The target is a DUF2635 domain-containing protein from Arsenophonus nasoniae.

Target sequence: MSYQRLWFVKPKDNRLVPVPYYPDDPLMLLPEEGMWIKENQYWRNRRDDGDIKILDIRDPDNPVRKQPKTTDKTDKKVSEE

Starting antibody Fv, with heavy (HC) and light (LC) chains each numbered sequentially: VH: QVQLLESGAELARPGASVKLSCKASGYTSTNFVMQWVRQRPGQGLEWIGAIQLLTGATRYSQKFKGKATLTADTSSSTASMQLSSLASEDSAVYYCARGALVLEYWGQGTSVTVSS VL: DIQMTQSPSSLSASLGGKVTITCKANQDIDDDLAWYQHKPGKGPRLLIYYADLLQSGISSRFSGSGSGRDYSFSISNLEPEDAATYYCLQYGSSSRTFGGGTKLEIK

In silico complex, binder last:
Amino acid sequence: MSYQRLWFVKPKDNRLVPVPYYPDDPLMLLPEEGMWIKENQYWRNRRDDGDIKILDIRDPDNPVRKQPKTTDKTDKKVSEE
Amino acid sequence: QVQLLESGAELARPGASVKLSCKASGYTSTNFVMQWVRQRPGQGLEWIGAIQLLTGATRYSQKFKGKATLTADTSSSTASMQLSSLASEDSAVYYCARGALVLEYWGQGTSVTVSS
Amino acid sequence: DIQMTQSPSSLSASLGGKVTITCKANQDIDDDLAWYQHKPGKGPRLLIYYADLLQSGISSRFSGSGSGRDYSFSISNLEPEDAATYYCLQYGSSSRTFGGGTKLEIK
């Protein structure tokens, strides 16, 4: 059984953020409405550079993981991550 | 909501070309990918290719290189597919679908009939 | 190009039952697999992608599993509206390949 770590991400401030699905495949840009992506070093770099907002996470290391009890995922931006 | 409106049915003779269009509407940005799929009578779904409307970048299934040509008009959020050198085996329903990784939102399909 | 072998090509099942459909890729596709429902006269509907991620608005009666080259799709507690043709789609490369499809009949 596979349980990929996924992030739901949107571009920050209408930035054009490539989605490098395969080497040298510039077909995709991160859509304004967001998409689920496989978390990896490229996406961690996009987070650290401030290019994306992280709005939801599916975490295989904590499959029951929730947002902090005082906030709902839908009410909280995860942009720093 | 995103809606995809495909052009109307086409009837063509062998050797001709047709151009199908697919317009995205709703609150969508101009930065999106349109993909194309066909279904021949009694057959399964076949992926044709994809185009990024903002950049014009394309990808084609090997089978459809030379048969299909994808273009886009960003100002109208319209993707088009030209099918050239039509033959009877090109008679099918052709779908457009929006989505970068997966085909998330689909049009209603456009019928193309090639008859002598 | 990545080839997908989907089986079975057709099956028949009873209301309230469960069915399972499989897709096998000819190379590792790292969970880049989606499942679609297609009914006559309509565009296909995305059910699952990333092998097991349920699309928003889709019933949890639909599920997916698998990894590597071997993937499965199941429908539990079958309902009459589940009669349709189901397709897997691989997007583990710059191209896409659908499986051959499975026609599900509900008796």
């Amino acid at each position: 059984m596979s349980y990929q770590r996924l992030w739901f991400v949107k571009p920050k401030d209408n930035r054009l953020v490539p989605v490098p699905y395969y080497p040298d495949d510039p077909l995709m840009l991160l859509p304004e409405e967001g998409m689920w992506i496989k978390e990896n070093q490229y996406w961690r770099n996009r987070r650290d550079d401030g290019d994306i907002k992280i709005l939801d996470i599916r975490d295989p290391d904590n499959p029951v993981r929730k947002q902090p009890k005082t906030t709902d995922k839908t009410d909280k931006k995860v942009s720093e991550e | 909501q995103v809606q995809l409106l495909e052009s109307g049915a086409e009837l063509a003779r062998p050797g001709a070309s047709v151009k199908l269009s697919c317009k995205a509407s709703g609150y969508t940005s101009t930065n999106f990918v349109m993909q194309w799929v066909r279904q021949r009578p009694g057959q399964g779904l076949e992926w044709i290719g994809a185009i990024q409307l903002l950049t014009g970048a394309t990808r084609y299934s090997q089978k459809f290189k030379g048969k299909a040509t994808l273009t886009a008009d960003t100002s109208s959020s319209t993707a088009s597919m030209q099918l050239s050198s039509l033959a009877s085996e090109d008679s099918a329903v052709y779908y457009c679908a929006r989505g970068a990784l997966v085909l998330e939102y689909w049009g209603q399909g456009t019928s193309v009939t090639v008859s002598s | 190009d990545i080839q997908m072998t989907q089986s079975p090509s057709s099956l028949s099942a009873s209301l309230g039952g469960k069915v399972t459909i499989t897709c096998k890729a000819n190379q590792d596709i790292d969970d880049d697999l989606a499942w679609y429902q297609h009914k006559p006269g309509k565009g296909p509907r995305l059910l699952i992608y990333y092998a097991d991620l349920l699309q928003s608005g889709i019933s949890s009666r639909f599920s997916g599993s698998g990894s590597g080259r071997d993937y499965s799709f199941s429908i539990s507690n079958l309902e009459p509206e589940d009669a349709a043709t189901y397709y897997c789609l691989q997007y583990g490369s710059s191209s896409r390949t659908f499986g051959g499809g499975t026609k599900l009949e509900i008796k």

All structures and binding outcomes here were computed, not measured.

## Round 1: CDR-L2

The first edits were LC Asp52Ala/Leu53Tyr. Asp52 had formed a salt bridge with target Arg58, and Leu53 had packed against target Trp36. The modelled interface improved, and this variant became the current lead.

In a shifted pose, Ala52 touched target Tyr3, while Tyr53 lay against target Tyr3, Leu6, Arg58 and Pro63 and hydrogen-bonded to the Gln4 backbone. The ring's broad contact plausibly outweighed the lost salt bridge, though the edits were not separated.

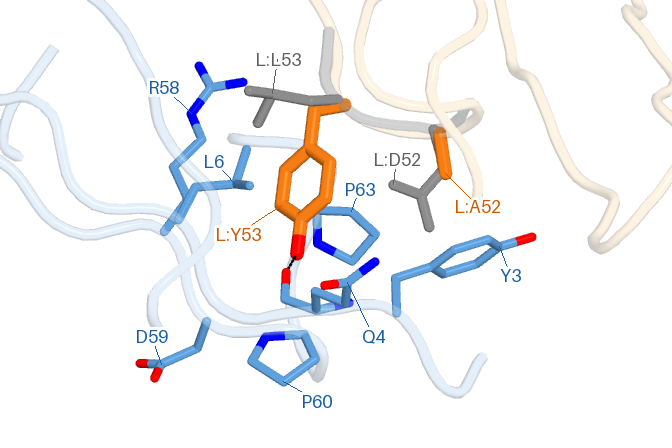
LC Asp52Ala/Leu53Tyr near target Tyr3, Leu6 and Arg58, with the old binder laid onto the new pose (old side chains gray, new orange, target blue). Dashes in these pictures mark polar contacts in a single prediction; the text counts only contacts that most of the models share.

## Round 2: CDR-H1 and CDR-H3

HC Asn31Asp/Arg98Tyr replaced an asparagine hydrogen-bonded to the backbone of target Leu30 and Glu32, and an arginine salt-bridged to target Glu33. The pair was predicted to be severely damaging.

No reliable pose emerged. Adding negative charge and removing positive charge beside two glutamates may have been responsible.

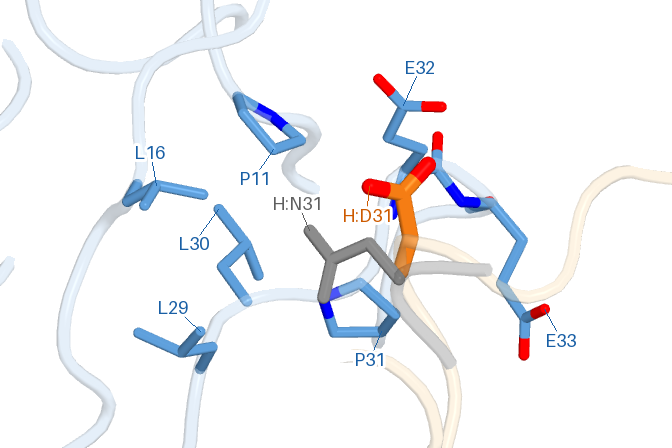
HC Asn31Asp near target Leu30, Glu32 and Glu33, with the variant laid onto the earlier pose.

## Round 3: Two tyrosines

HC Tyr27Arg and LC Tyr53Arg came next. Tyr27 had rested against target Glu33, and Tyr53 against target Tyr3, Leu6, Arg58 and Pro63. Predicted binding diminished sharply.

Arg27 found no stable partner. Arg53 kept target Leu6 and the Gln4 backbone bond but lost the other packing. Repulsion from target Arg58 may have contributed.

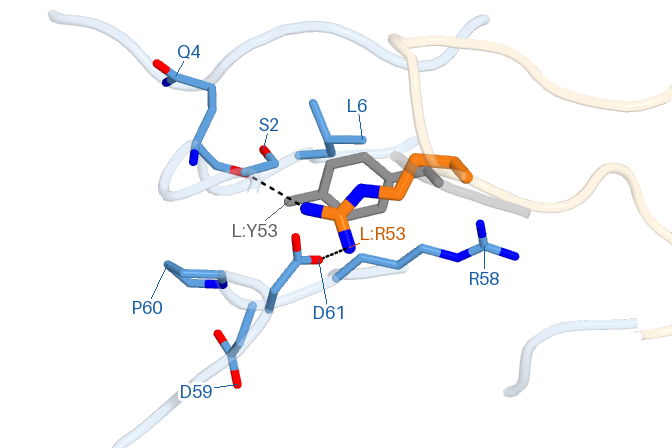
LC Tyr53Arg near target Gln4, Leu6 and Arg58.

## Round 4: CDR-L2

LC Ala52Trp/Tyr53Phe altered two residues that had touched target Tyr3, with Tyr53 also bonding to the target Gln4 backbone. This was expected to reduce affinity.

Trp52 made no lasting contact, and Phe53 retained only target Leu6 and Arg58. LC Asp31 and Gly66 also lost target Tyr3, suggesting that the bulky indole disturbed its seating.

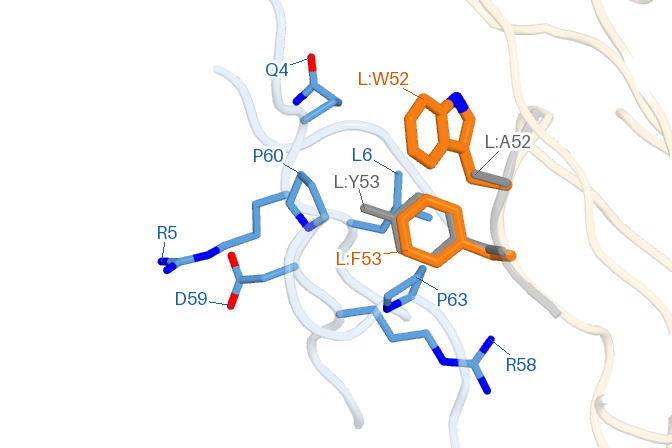
LC Ala52Trp/Tyr53Phe near target Gln4, Leu6 and Arg58.

## Round 5: CDR-H1, CDR-H2 and CDR-L1

HC Asn31Lys/Leu54Met was combined with LC Asp32Trp. Asn31 had bonded to the target backbone, Leu54 had grazed target Leu16 and Leu29, and Asp32 had engaged target Tyr21 and Lys38. The modelled interface deteriorated badly.

The binder could not be placed with confidence. Replacing compact polar residues with large ones probably disrupted their bonds, but no single edit can be blamed.

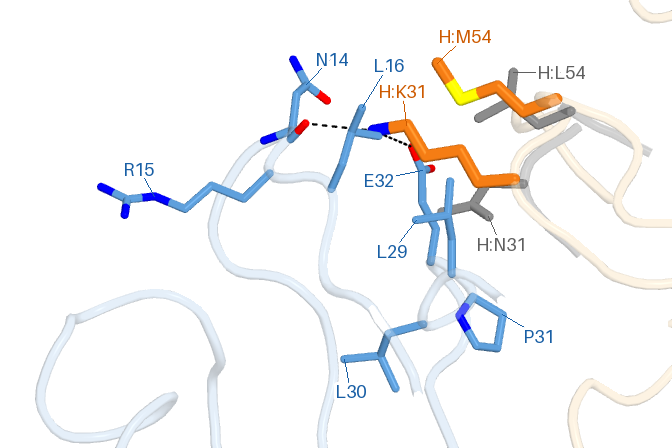
HC Asn31Lys/Leu54Met near target Leu16, Leu29, Leu30 and Glu32.

## Round 6: CDR-H3

HC Ala100Leu enlarged a side chain that had touched target Pro31 and Met35. The edit was predicted to boost binding and joined the current lead.

Leu100 packed against target Val19, Met28 and Met35, and CDR-H2 gained contacts with target Pro26 and Leu27. Leucine likely filled hydrophobic space that alanine could not reach.

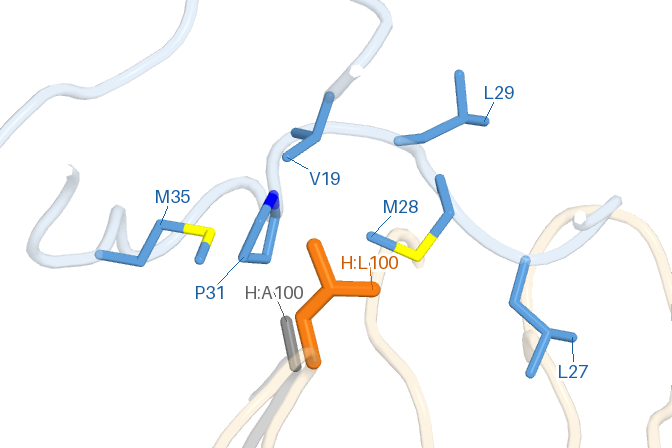
HC Ala100Leu among target Val19, Met28, Pro31 and Met35.

## Round 7: CDR-H2

HC Gln52Leu changed a residue lying against target Leu27. It was predicted to be strongly deleterious.

Leu52 kept that contact and added target Leu29, so the contacts do not explain the loss. Hydrophobic neighbours alone were a poor guide here.

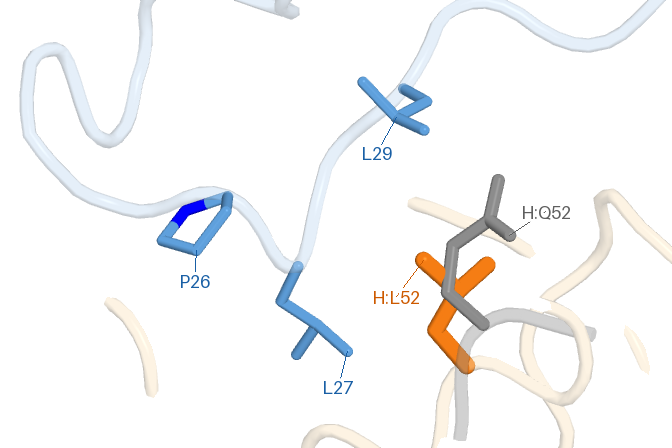
HC Gln52Leu beside target Leu27 and Leu29.

## Round 8: Three aromatics

HC Phe32Ser accompanied LC Tyr49His/Tyr50Val. Phe32 had only brushed target Pro31 and Glu33. Both tyrosines had packed on and hydrogen-bonded to target Trp36, among other contacts. The set was predicted to be neutral and was not kept.

Ser32 hydrogen-bonded to target Glu33, His49 kept only Trp36 packing, and Val50 only Leu6. New heavy-chain bonds, including HC Ser29 to target Glu32, may have offset the light-chain losses.

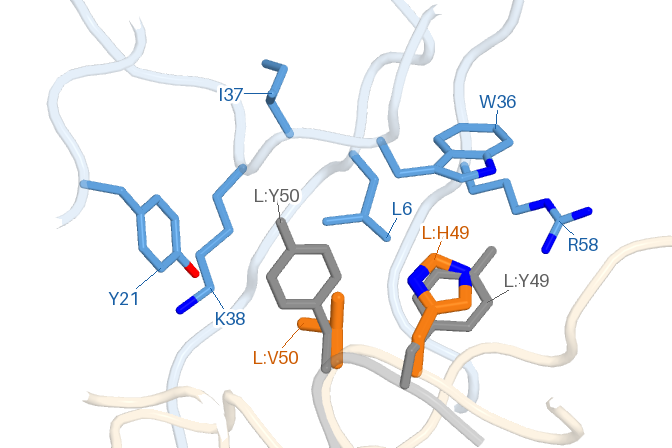
LC Tyr49His/Tyr50Val near target Leu6, Trp36 and Lys38.

## Round 9: CDR-L2

LC Tyr53Met replaced the ring that now spanned target Tyr3, Leu6, Arg58 and Pro60 and bonded to the Gln4 backbone. The modelled interface deteriorated.

Met53 reached only target Leu6 and Arg58, and neighbouring contacts with Tyr3 disappeared. A flexible chain apparently could not cover this patch as a flat ring did.

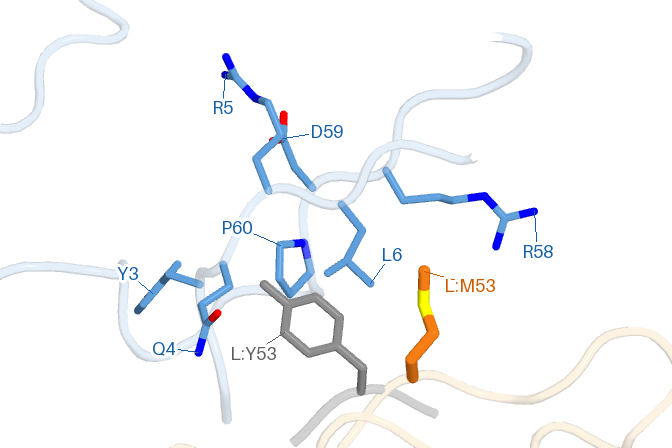
LC Tyr53Met near target Tyr3, Leu6, Arg58 and Pro60.

## Round 10: CDR-H3 and CDR-L3

HC Leu100Met was paired with LC Arg96Gly. Leu100 had contacted target Val19, Met28 and Met35, and Arg96 had leaned on target Tyr22. A large reduction in affinity was expected.

Met100 exchanged target Val19 for Leu29 and Pro31. Gly96 had no steady partner, and HC Leu101 also lost target Tyr22. Uncovering that ring may have been costly, although the methionine could share responsibility.

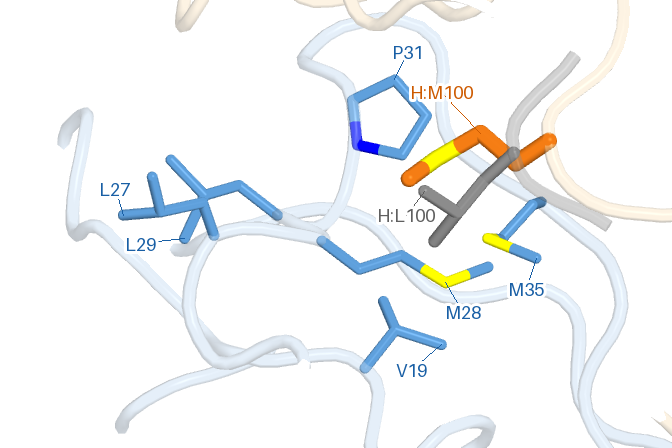
HC Leu100Met near target Val19, Met28, Leu29 and Met35.

## Round 11: CDR-L2 and CDR-L3

LC Tyr53Phe/Tyr91Phe removed two hydroxyls. Tyr53 had hydrogen-bonded to the target Gln4 backbone, while Tyr91 had bonded to target Tyr22 through its own backbone. The edits were predicted to be tolerated, without gain, and the current lead stayed.

Phe53 lost its hydrogen bond but kept all the packing, and Phe91 kept its backbone bond. The ring at 53 thus seemed more important than its hydroxyl, pointing to Trp52 as the likelier problem in round 4.

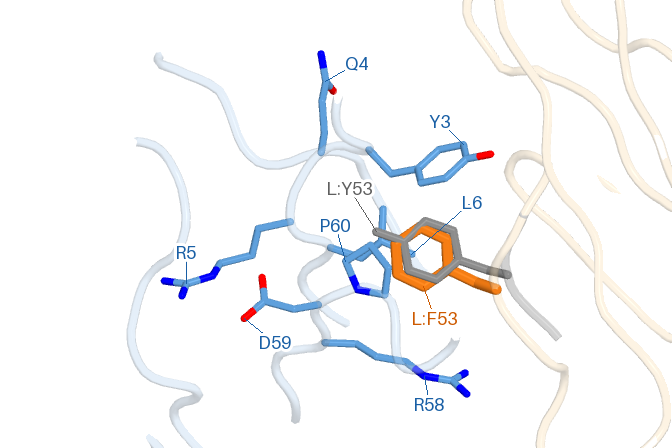
LC Tyr53Phe near target Tyr3, Gln4, Leu6, Arg58 and Pro60.

## Round 12: CDR-L1

LC Asp32Leu removed a carboxylate that had hydrogen-bonded to target Tyr21 and formed a salt bridge with target Lys38. The edit was predicted to diminish binding.

Leu32 held no stable contact, and several light-chain residues lost target Tyr3. Although similar in size, leucine could supply neither polar interaction, which likely explains the decline.

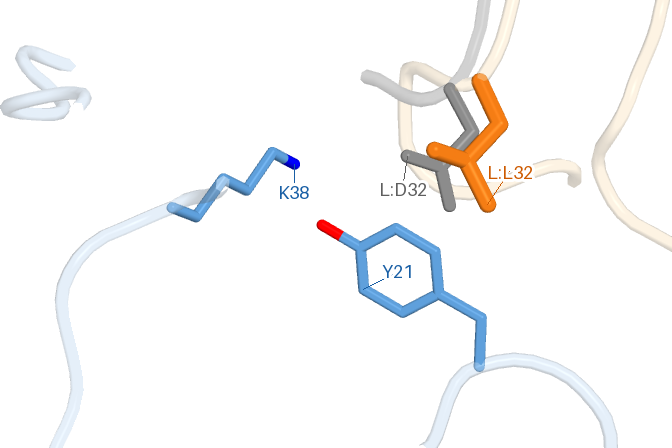
LC Asp32Leu beside target Tyr21 and Lys38.

## Round 13: CDR-L3

LC Ser94Pro changed a residue touching target Tyr22. The predicted effect was neutral, so the edit was set aside.

Pro94 packed against the same ring, suggesting that this contact did not need serine's hydroxyl.

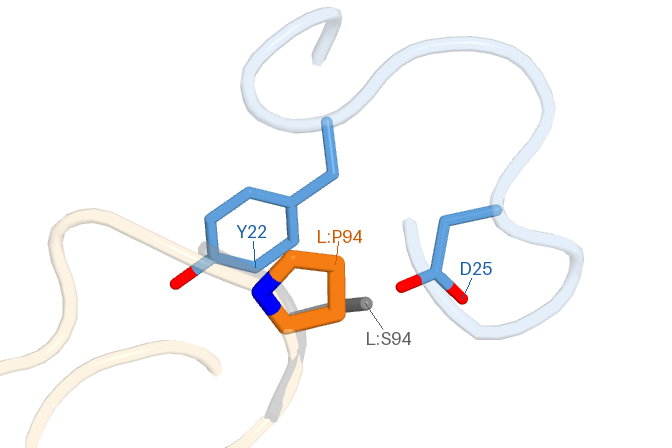
LC Ser94Pro near target Tyr22 and Asp25.

## Round 14: CDR-H1, framework and CDR-L3

HC Ser29Tyr was made with LC Tyr49Ile/Ser94Pro. Ser29 had touched target Glu32, and Ser94 target Tyr22. Tyr49 had packed against target Leu6 and Trp36 and hydrogen-bonded to Trp36 and Arg58. The combination was expected to enhance affinity and became the current lead.

Tyr29 covered target Glu32 and Glu33, and HC Thr30 and Asn31 gained backbone bonds to Glu32. Ile49 kept only target Trp36, and Pro94 stayed on Tyr22. Closer CDR-H1 engagement is a plausible cause. Pro94 had been neutral alone, but the other two edits were never isolated.

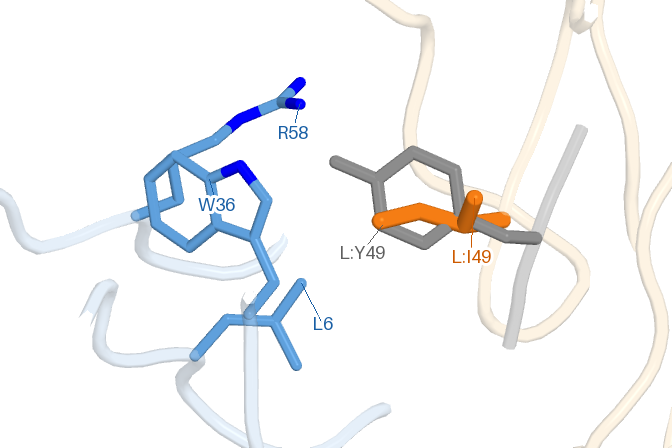
LC Tyr49Ile near target Leu6, Trp36 and Arg58.

## Round 15: CDR-H3 and CDR-L2

HC Leu100Ile was combined with LC Leu54Glu. Leu100 had contacted target Val19, Met28, Pro31 and Met35, while the Leu54 backbone had bonded to target Arg58. The pair was predicted to be deleterious.

Both positions kept their contacts, and Ile100 added target Leu29, but Glu54 formed no salt bridge. HC Asn31 lost a backbone bond to target Glu32, so isoleucine's branching may have nudged that loop. The cause remained uncertain.

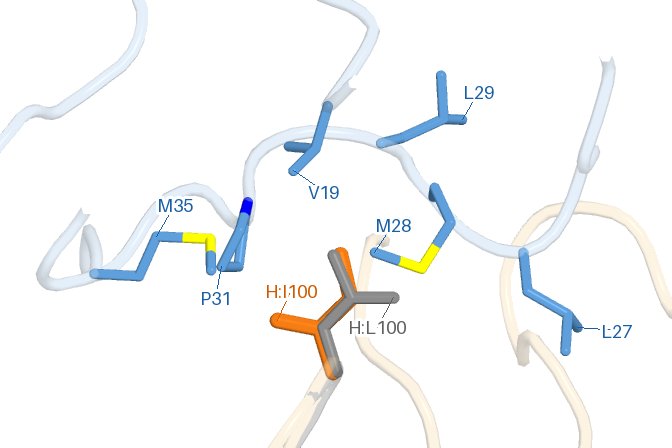
HC Leu100Ile near target Val19, Met28, Leu29 and Met35, with the old binder laid onto the new pose.

## The final design

The round 14 design was best overall, with a confidently modelled interface and far stronger predicted binding than the start. It carried HC Ser29Tyr/Ala100Leu and LC Tyr49Ile/Asp52Ala/Leu53Tyr/Ser94Pro.

Final sequence: VH: QVQLLESGAELARPGASVKLSCKASGYTYTNFVMQWVRQRPGQGLEWIGAIQLLTGATRYSQKFKGKATLTADTSSSTASMQLSSLASEDSAVYYCARGLLVLEYWGQGTSVTVSS VL: DIQMTQSPSSLSASLGGKVTITCKANQDIDDDLAWYQHKPGKGPRLLIIYAAYLQSGISSRFSGSGSGRDYSFSISNLEPEDAATYYCLQYGSPSRTFGGGTKLEIK

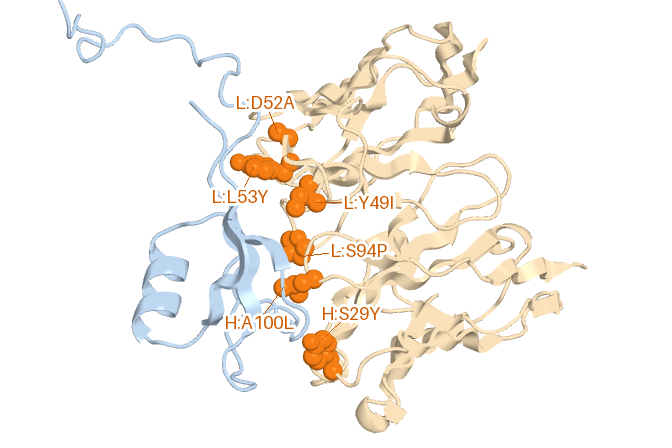
The final complex, target pale blue and binder pale orange, with side chains that differ from the start as orange spheres.

## What the target wants

The predictions favored an aromatic ring at LC 53, over target Tyr3, Leu6 and Arg58, beside a small residue at LC 52. They favored leucine at HC 100, against target Val19, Met28 and Met35, and aspartate at LC 32, between target Tyr21 and Lys38.

With less certainty, because these edits came in groups, they favored HC Tyr29, Asn31 and Arg98 around target Glu32 and Glu33, and LC Arg96 against target Tyr22. LC 49, 91 and 94 appeared more permissive.

The clearest substitutions to avoid were leucine at HC 52 or LC 32 and methionine at LC 53. Tryptophan at LC 52, arginine at LC 53, and methionine or isoleucine at HC 100 were also suspect, though each was tried only alongside another edit.